A tyrosine in the first helix of profilin, the target here, lies where two helices of a 72-residue minibinder meet its surface. All the structures and outcomes that follow are computed, and none has been measured in the laboratory.

Target sequence: MSGWNGYVDSLTCDKVQEACICGYKGTPSVWACTAGGTFNNITASEISALVSDNREKLFVNGLTLAGMRCSVLRDEFAVADNQVMDLRTKNPNGPTFNISICKTEQALVIVMGKAEVHGGCLNKKVFDMGKYLRCSGY

Starting binder: SSEELELEEKEYRLEFLGKLAKNVAKNFTPEQRKIVTKMYKEMKKNPKNATEEDFKSFFKLLIKYQEEAAAQ

In silico complex, binder last:
């Protein structure tokens, strides 16, 4: 069992429906994710796209997470000591959710909010976790 | 006031860190949990005095003990 499950559980709350932590170096993979959620289906290709060099392409084309289409609302991955990206899922037939992602030295911390949850709350959650991981070498 | 906002932010960070500790400490030894609990209570006693190094040290301790628990 990955020791990362405890960190994922700590990100999950009444405002966060799913969280995960992914490794993006080497062969990208999901290290831990909310049980029963969709983030366990995130692919290596999707993780690689998140950290790709061509950030403008992500704004223009969007991206997917576990097959869910997302648009990029804000991308600060290039901003030192912040490295947070905000997304919104696309769903013509149902609710959409905000997603925030923090990039650390080795990992991506991803949270998806429940409906009506503002992106600023999610942004702060991933920023705080990312800060602690970076201080620990992750 | 700005002093109240700074205290609220530190209390938020401590609450987050306490929740994190509770979740990851499930696999720690009783001795490790005692150390983590003592360190958390010390910070919570005077939240306004908690420094960035205090928050970092607590988090690094959680990582260290998590790695030790995984090695067993």
């Amino acid at each position: 069992m990955s020791g990362w499950n405890g960190y994922v559980d700590s990100l999950t709350c009444d405002k966060v429906q799913e969280a995960c932590i992914c490794g993006y170096k080497g062969t990208p993979s999901v290290w831990a994710c909310t049980a029963g959620g969709t983030f366990n289906n995130i692919t290596a290709s999707e993780i690689s796209a998140l950290v790709s060099d061509n950030r403008e392409k992500l704004f223009v084309n969007g991206l997917t997470l576990a097959g869910m289409r997302c648009s990029v609302l804000r991308d600060e991955f290039a901003v030192a000591d912040n490295q947070v990206m905000d997304l919104r899922t696309k769903n013509p037939n149902g609710p959409t959710f905000n997603i925030s992602i923090c990039k650390t030295e080795q990992a991506l911390v991803i949270v998806m909010g429940k409906a009506e949850v503002h992106g600023g709350c999610l942004n702060k959650k991933v920023f705080d976790m990312g800060k602690y991981l970076r201080c620990s070498g992750y | 006031s700005s002093e109240e906002l700074e205290l609220e932010e530190k209390e938020y960070r401590l609450e987050f860190l306490g929740k994190l500790a509770k979740n990851v400490a499930k696999n720690f030894t009783p001795e490790q949990r005692k150390i983590v609990t003592k360190m958390y209570k010390e910070m919570k006693k005077n939240p306004k005095n908690a420094t960035e190094e205090d928050f970092k040290s607590f988090f690094k301790l959680l990582i260290k003990y998590q790695e030790e628990a995984a090695a067993q």

That tyrosine is the target's Y7. The site joins its helix, from G3 to S10, with a second target helix, from K124 to S136, and a few loop residues. The binder covers both with its helices 1 and 3. Each variant is made from, and compared with, the incumbent: the best design so far, initially the starting binder.

What does L62F, in the binder's helix 3, do?

Prediction: It is expected to impair binding. Leucine only grazes the target's Y7, and with phenylalanine the binder cannot be placed reliably. So light a contact explains little, though the ring may disturb the binder's own packing.

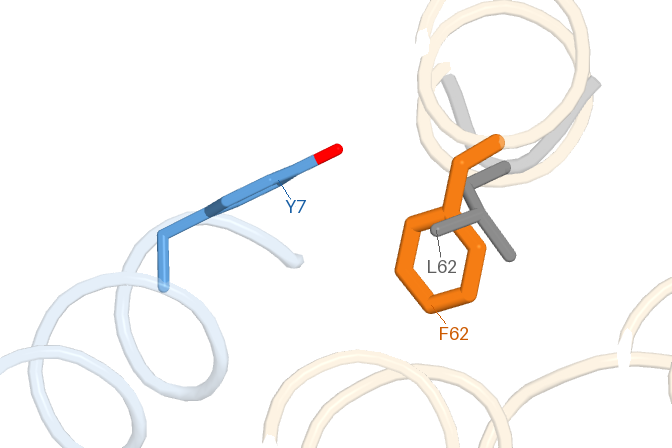
L62F beside the target's Y7, with the old side chain in gray, the new one in orange and the target in blue. These views use one predicted model apiece and draw its polar contacts as dashes; the text counts only contacts that most of the models share.

How does K60Y, on the same helix, fare?

Prediction: This mutation is predicted to impair binding. Lysine rests against the target's C135, whereas the tyrosine variant has no dependable pose. A rigid ring may fit here less easily than a flexible, charged chain.

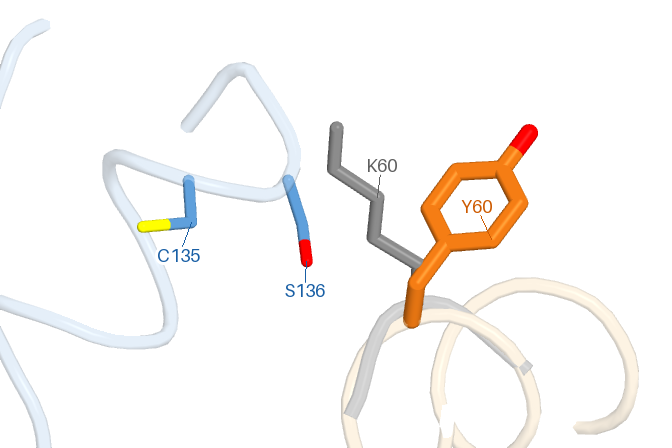
K60Y with the target's C135 and S136.

What happens with N23Q in helix 1?

Prediction: Modelled binding is impaired. Asparagine lies against the target's G6 and hydrogen-bonds to S10. Glutamine keeps the amide but leaves the complex uncertain, perhaps because its extra carbon overshoots where the helices run close.

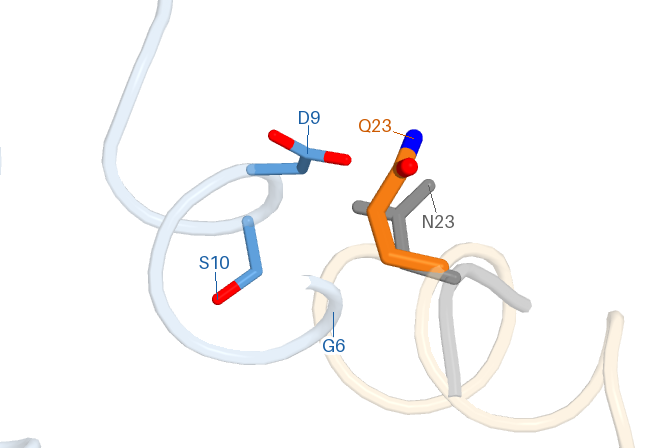
N23Q with the target's G6, D9 and S10.

What about reversing a charge in helix 3 with E67R?

Prediction: The reversal is predicted to impair binding. Glutamate hydrogen-bonds to the target's Y138, and no clear pose emerges with arginine. Its side chain cannot accept a hydrogen bond from a tyrosine hydroxyl, which may account for the loss.

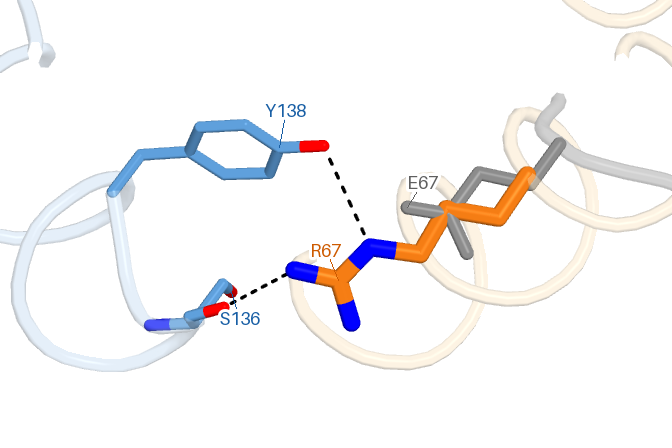
E67R with the target's S136 and Y138.

How does K60L compare with the incumbent?

Prediction: Leucine is expected to impair binding. Lysine's contact with the target's C135 gives way to an unresolved complex. Since both aromatic and aliphatic replacements lose, lysine's charge or flexibility probably matters.

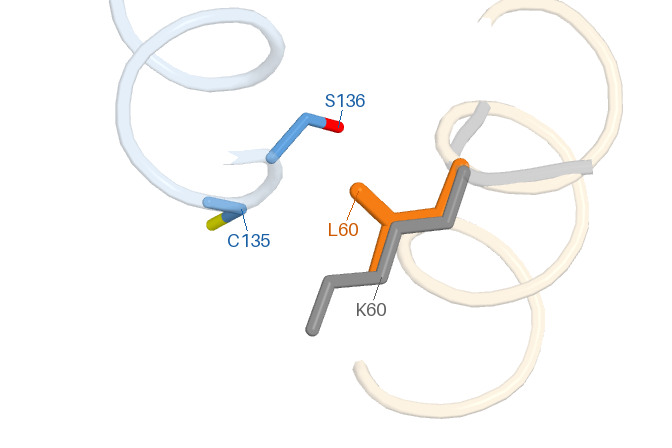
K60L laid onto the earlier design's pose, with the target's C135 and S136.

What follows from I63Y in helix 3?

Prediction: It impairs computed binding. Isoleucine nestles among the target's Y7, S136 and Y138, while the variant finds no trustworthy placement. Tyrosine may be too long for a space already bordered by rings.

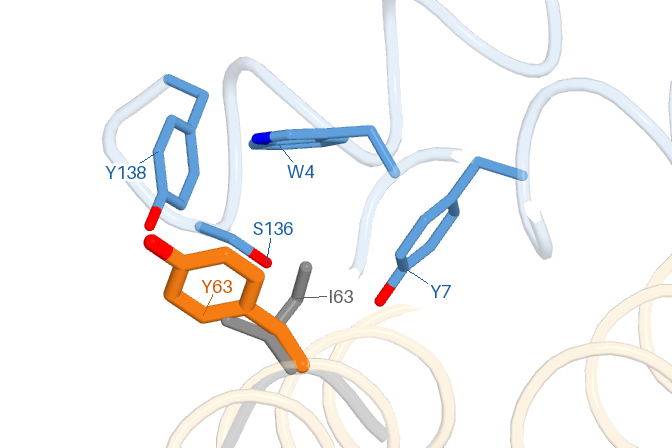
I63Y laid onto the earlier design's pose, with the target's W4, Y7, S136 and Y138.

And Q66D, one turn further along?

Prediction: Binding is predicted to be impaired. Glutamine touches the target's G3 and Y7 and hydrogen-bonds to the latter. With aspartate the arrangement is uncertain, possibly because the shorter, charged side chain cannot reproduce that fit.

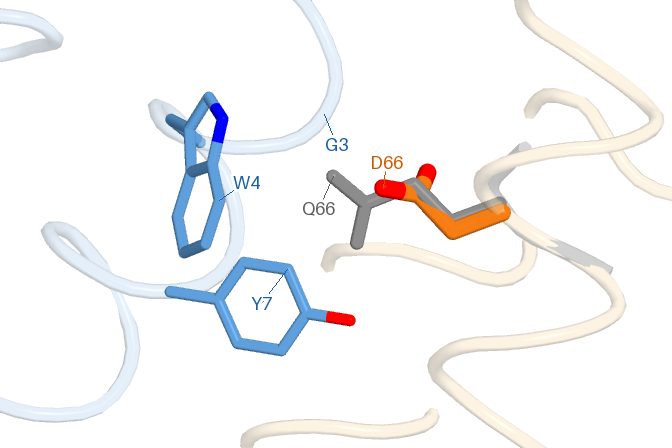
Q66D with the target's G3, W4 and Y7.

What does F59W do in the middle of helix 3?

Prediction: The larger ring is expected to impair binding. Phenylalanine spans both target helices, meeting Y7, M129, Y132, L133 and S136. Tryptophan yields no reliable complex, which suggests that this largely hydrophobic hollow has little spare room.

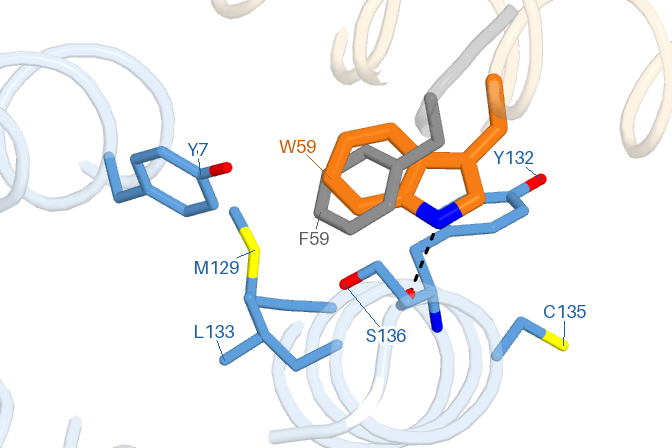
F59W with the target's Y7, M129, Y132, L133, C135 and S136.

What is the effect of L62S?

Prediction: Serine is predicted to impair binding. Leucine's faint contact with the target's Y7 hardly explains why the pose becomes doubtful. With both larger and smaller replacements losing, leucine may be supporting the binder's fold.

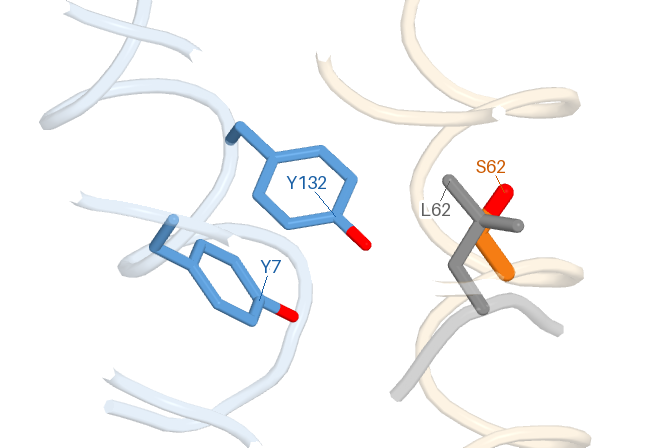
L62S with the target's Y7 and Y132.

How does K56R in helix 3 turn out?

Prediction: Modelled binding is essentially unchanged, and the starting binder remains the incumbent. Arginine leans on the target's C135 as lysine does, so either long, positive chain seems to serve. The binder's R13 is no longer near the target's similarly charged K131, without evident benefit.

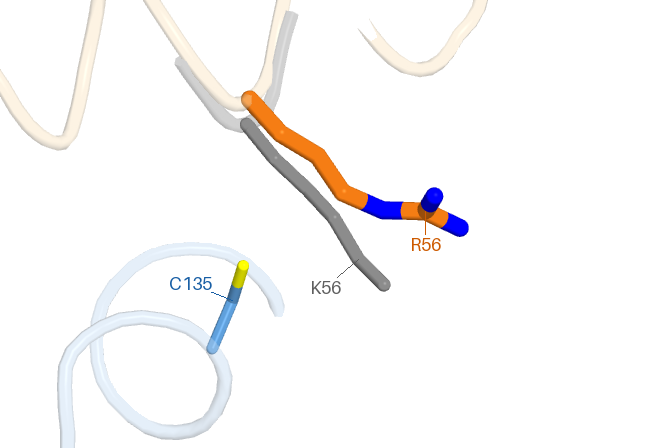
K56R with the target's C135.

What comes of adding a hydroxyl in helix 1 with F16Y?

Prediction: The addition is expected to impair binding. Phenylalanine sits against the target's M129 and Y132, and the tyrosine variant cannot be positioned with confidence. Burying a hydroxyl without a partner could be the cost.

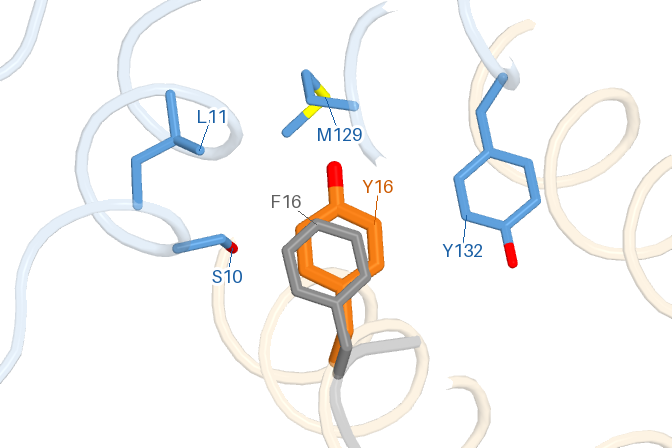
F16Y laid onto the earlier design's pose, with the target's S10, L11, M129 and Y132.

What about F59S?

Prediction: It impairs predicted binding. Without the ring that links the target's Y7 to the patch around M129 and Y132, no convincing pose appears. Serine probably underfills the hollow that tryptophan would overfill.

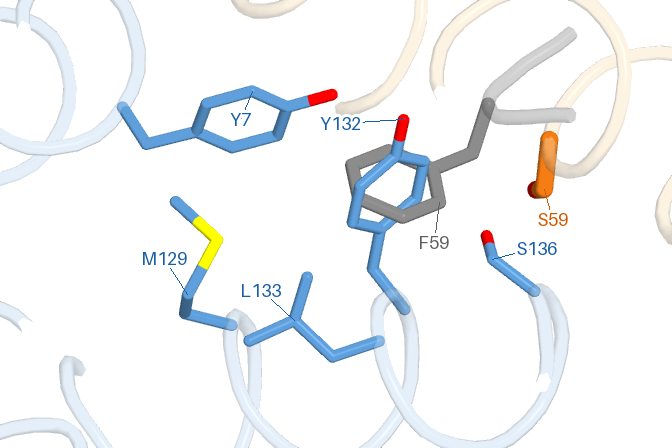
F59S with the target's Y7, M129, Y132, L133 and S136.

What does A69N do near the end of helix 3?

Prediction: It is predicted to improve binding greatly, and the variant becomes the incumbent. Neither alanine nor asparagine keeps a contact with the target. Elsewhere, the binder's K56 now reaches the target's Y132 and the binder's I63 reaches W4, although the binder's R13 nears the target's positive K124. A small shift of the helix is possible, but the contacts do not establish the cause.

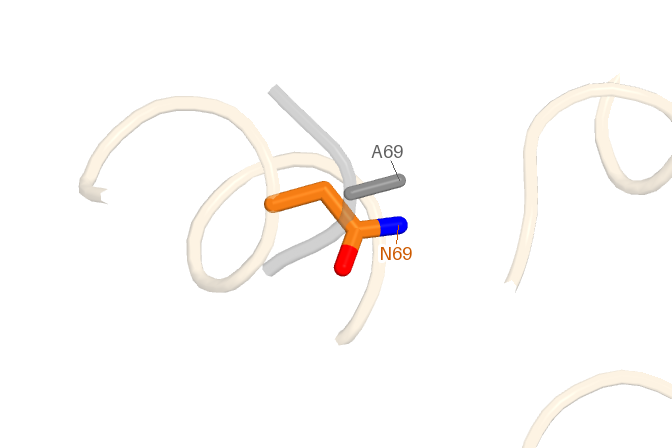
A69N, with no target residue close enough to be drawn.

With A69N carried forward, how does K19Y in helix 1 fare?

Prediction: Tyrosine is expected to impair binding. Both side chains touch the target's S10, but only lysine hydrogen-bonds to the backbone of T12, in a loop. The binder's Y12 also loses a hydrogen bond to the target's D128. Lysine's flexible reach seems better suited to that loop.

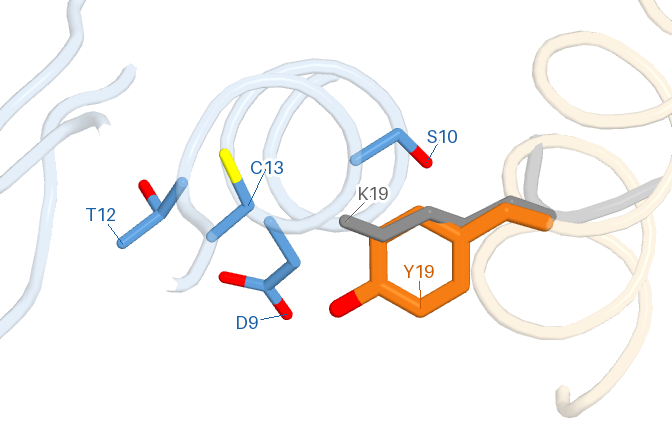
K19Y with the target's D9, S10, T12 and C13.

What happens with N27D, further along helix 1?

Prediction: Computed binding improves, so N27D joins A69N in the incumbent. Neither residue has a lasting contact with the target, leaving the gain unexplained. The added negative charge might act within the binder.

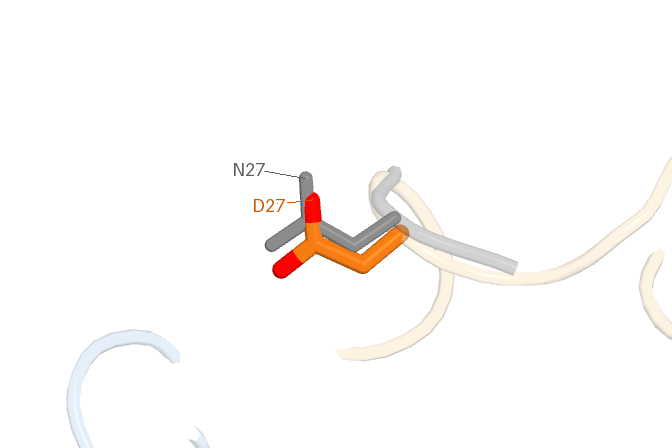
N27D, with no target residue close enough to be drawn.

How does E52V in helix 3 compare?

Prediction: Valine is predicted to impair binding. In the incumbent, glutamate forms a salt bridge with the target's K131 and both touches and hydrogen-bonds to Y132; valine keeps none of this. The binder's L17 gains contact with Y132 while its K56 loses it. The missing polar interactions are the likely cost.

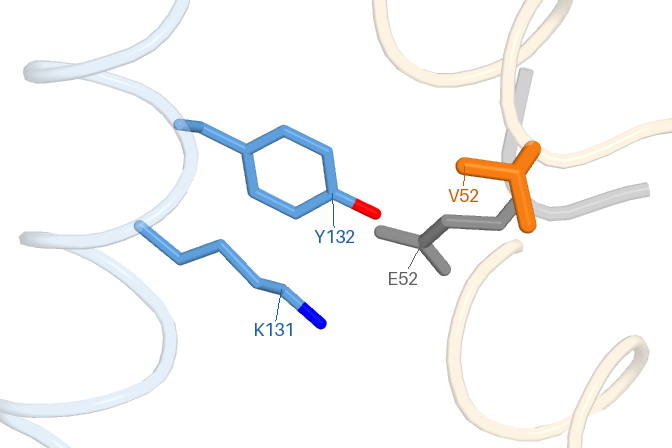
E52V with the target's K131 and Y132.

What is the effect of Q66N?

Prediction: It is expected to impair binding severely. Like glutamine, asparagine rests on the target's Y7 and hydrogen-bonds to it, though the binder's E52 loses its hydrogen bond to the target's Y132. These contacts scarcely explain so large a drop. Aspartate and asparagine are both a carbon shorter than glutamine, so reach may matter.

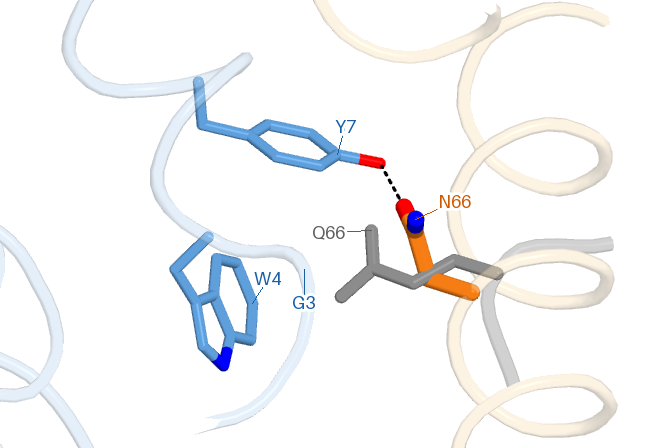
Q66N with the target's G3, W4 and Y7.

What follows from V24L in helix 1?

Prediction: Modelled binding is strongly impaired. Valine fits against the target's G6 and Y7, whereas leucine leaves the binder without a settled placement. Glycine lets a neighbouring helix approach closely, and a longer side chain may push the two apart.

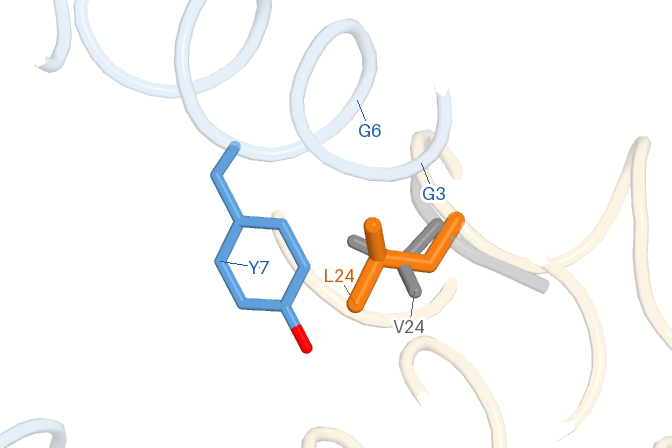
V24L laid onto the earlier design's pose, with the target's G3, G6 and Y7.

How does R13H in helix 1 turn out?

Prediction: Histidine is predicted to improve binding, and this variant becomes the incumbent. Arginine makes a salt bridge with the target's D128 but lies near the positive K124 and K131. Histidine instead sits against D128 and Y132 and hydrogen-bonds to Y132, which the binder's L17 now touches too. A mostly neutral ring plausibly relieves repulsion while adding packing. The binder's E52 loses its hydrogen bond to Y132 here as well, so that loss alone is unlikely to explain Q66N.

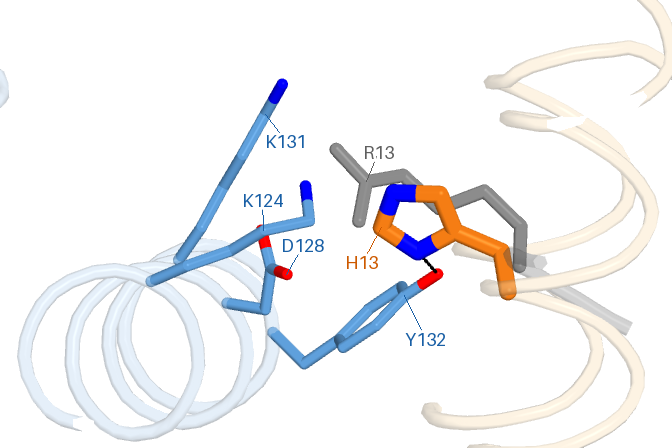
R13H with the target's K124, D128, K131 and Y132.

The best design overall carries R13H/N27D/A69N. Its predicted binding is far better than that of the start, and its interface is modelled with confidence.

Final binder: SSEELELEEKEYHLEFLGKLAKNVAKDFTPEQRKIVTKMYKEMKKNPKNATEEDFKSFFKLLIKYQEENAAQ

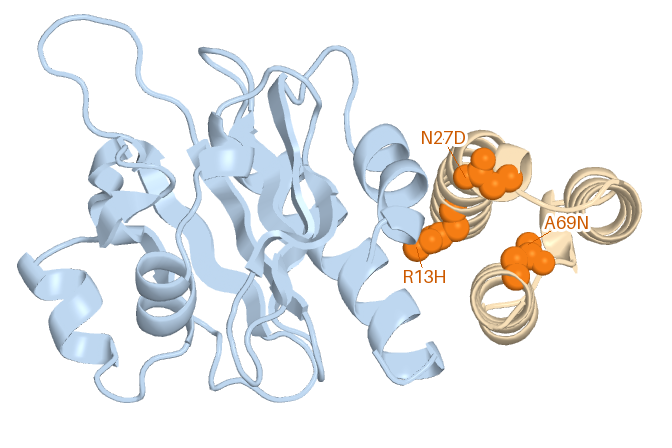
The whole final complex, with the target in pale blue, the binder in pale orange and the side chains of R13H/N27D/A69N as orange spheres.

Against this profilin, the predictions favor a closely fitted hydrophobic centre. On the binder, that means phenylalanine at 16 and 59 against the target's M129 and Y132, and isoleucine at 63 and valine at 24 around the target's Y7. Larger side chains are disfavored at all of these positions, as is serine at 59. The binder's L20 and F55 add packing but are untested.

Around that centre, they favor polar side chains of matching length and charge: the binder's H13 for the target's D128 and Y132, K19 for the backbone of T12, N23 for G6 and S10, E52 for K131, Q66 for Y7 and E67 for Y138. Beside the target's C135, binder position 60 prefers lysine, while 56 accepts lysine or arginine. The predictions argue against placing arginine at 13 near the target's lysines, lengthening 23, shortening 66 or giving up the glutamates at 52 and 67. They also favor the binder's D27, L62 and N69, which make little or no contact with the target, so positions outside the interface deserve attention too.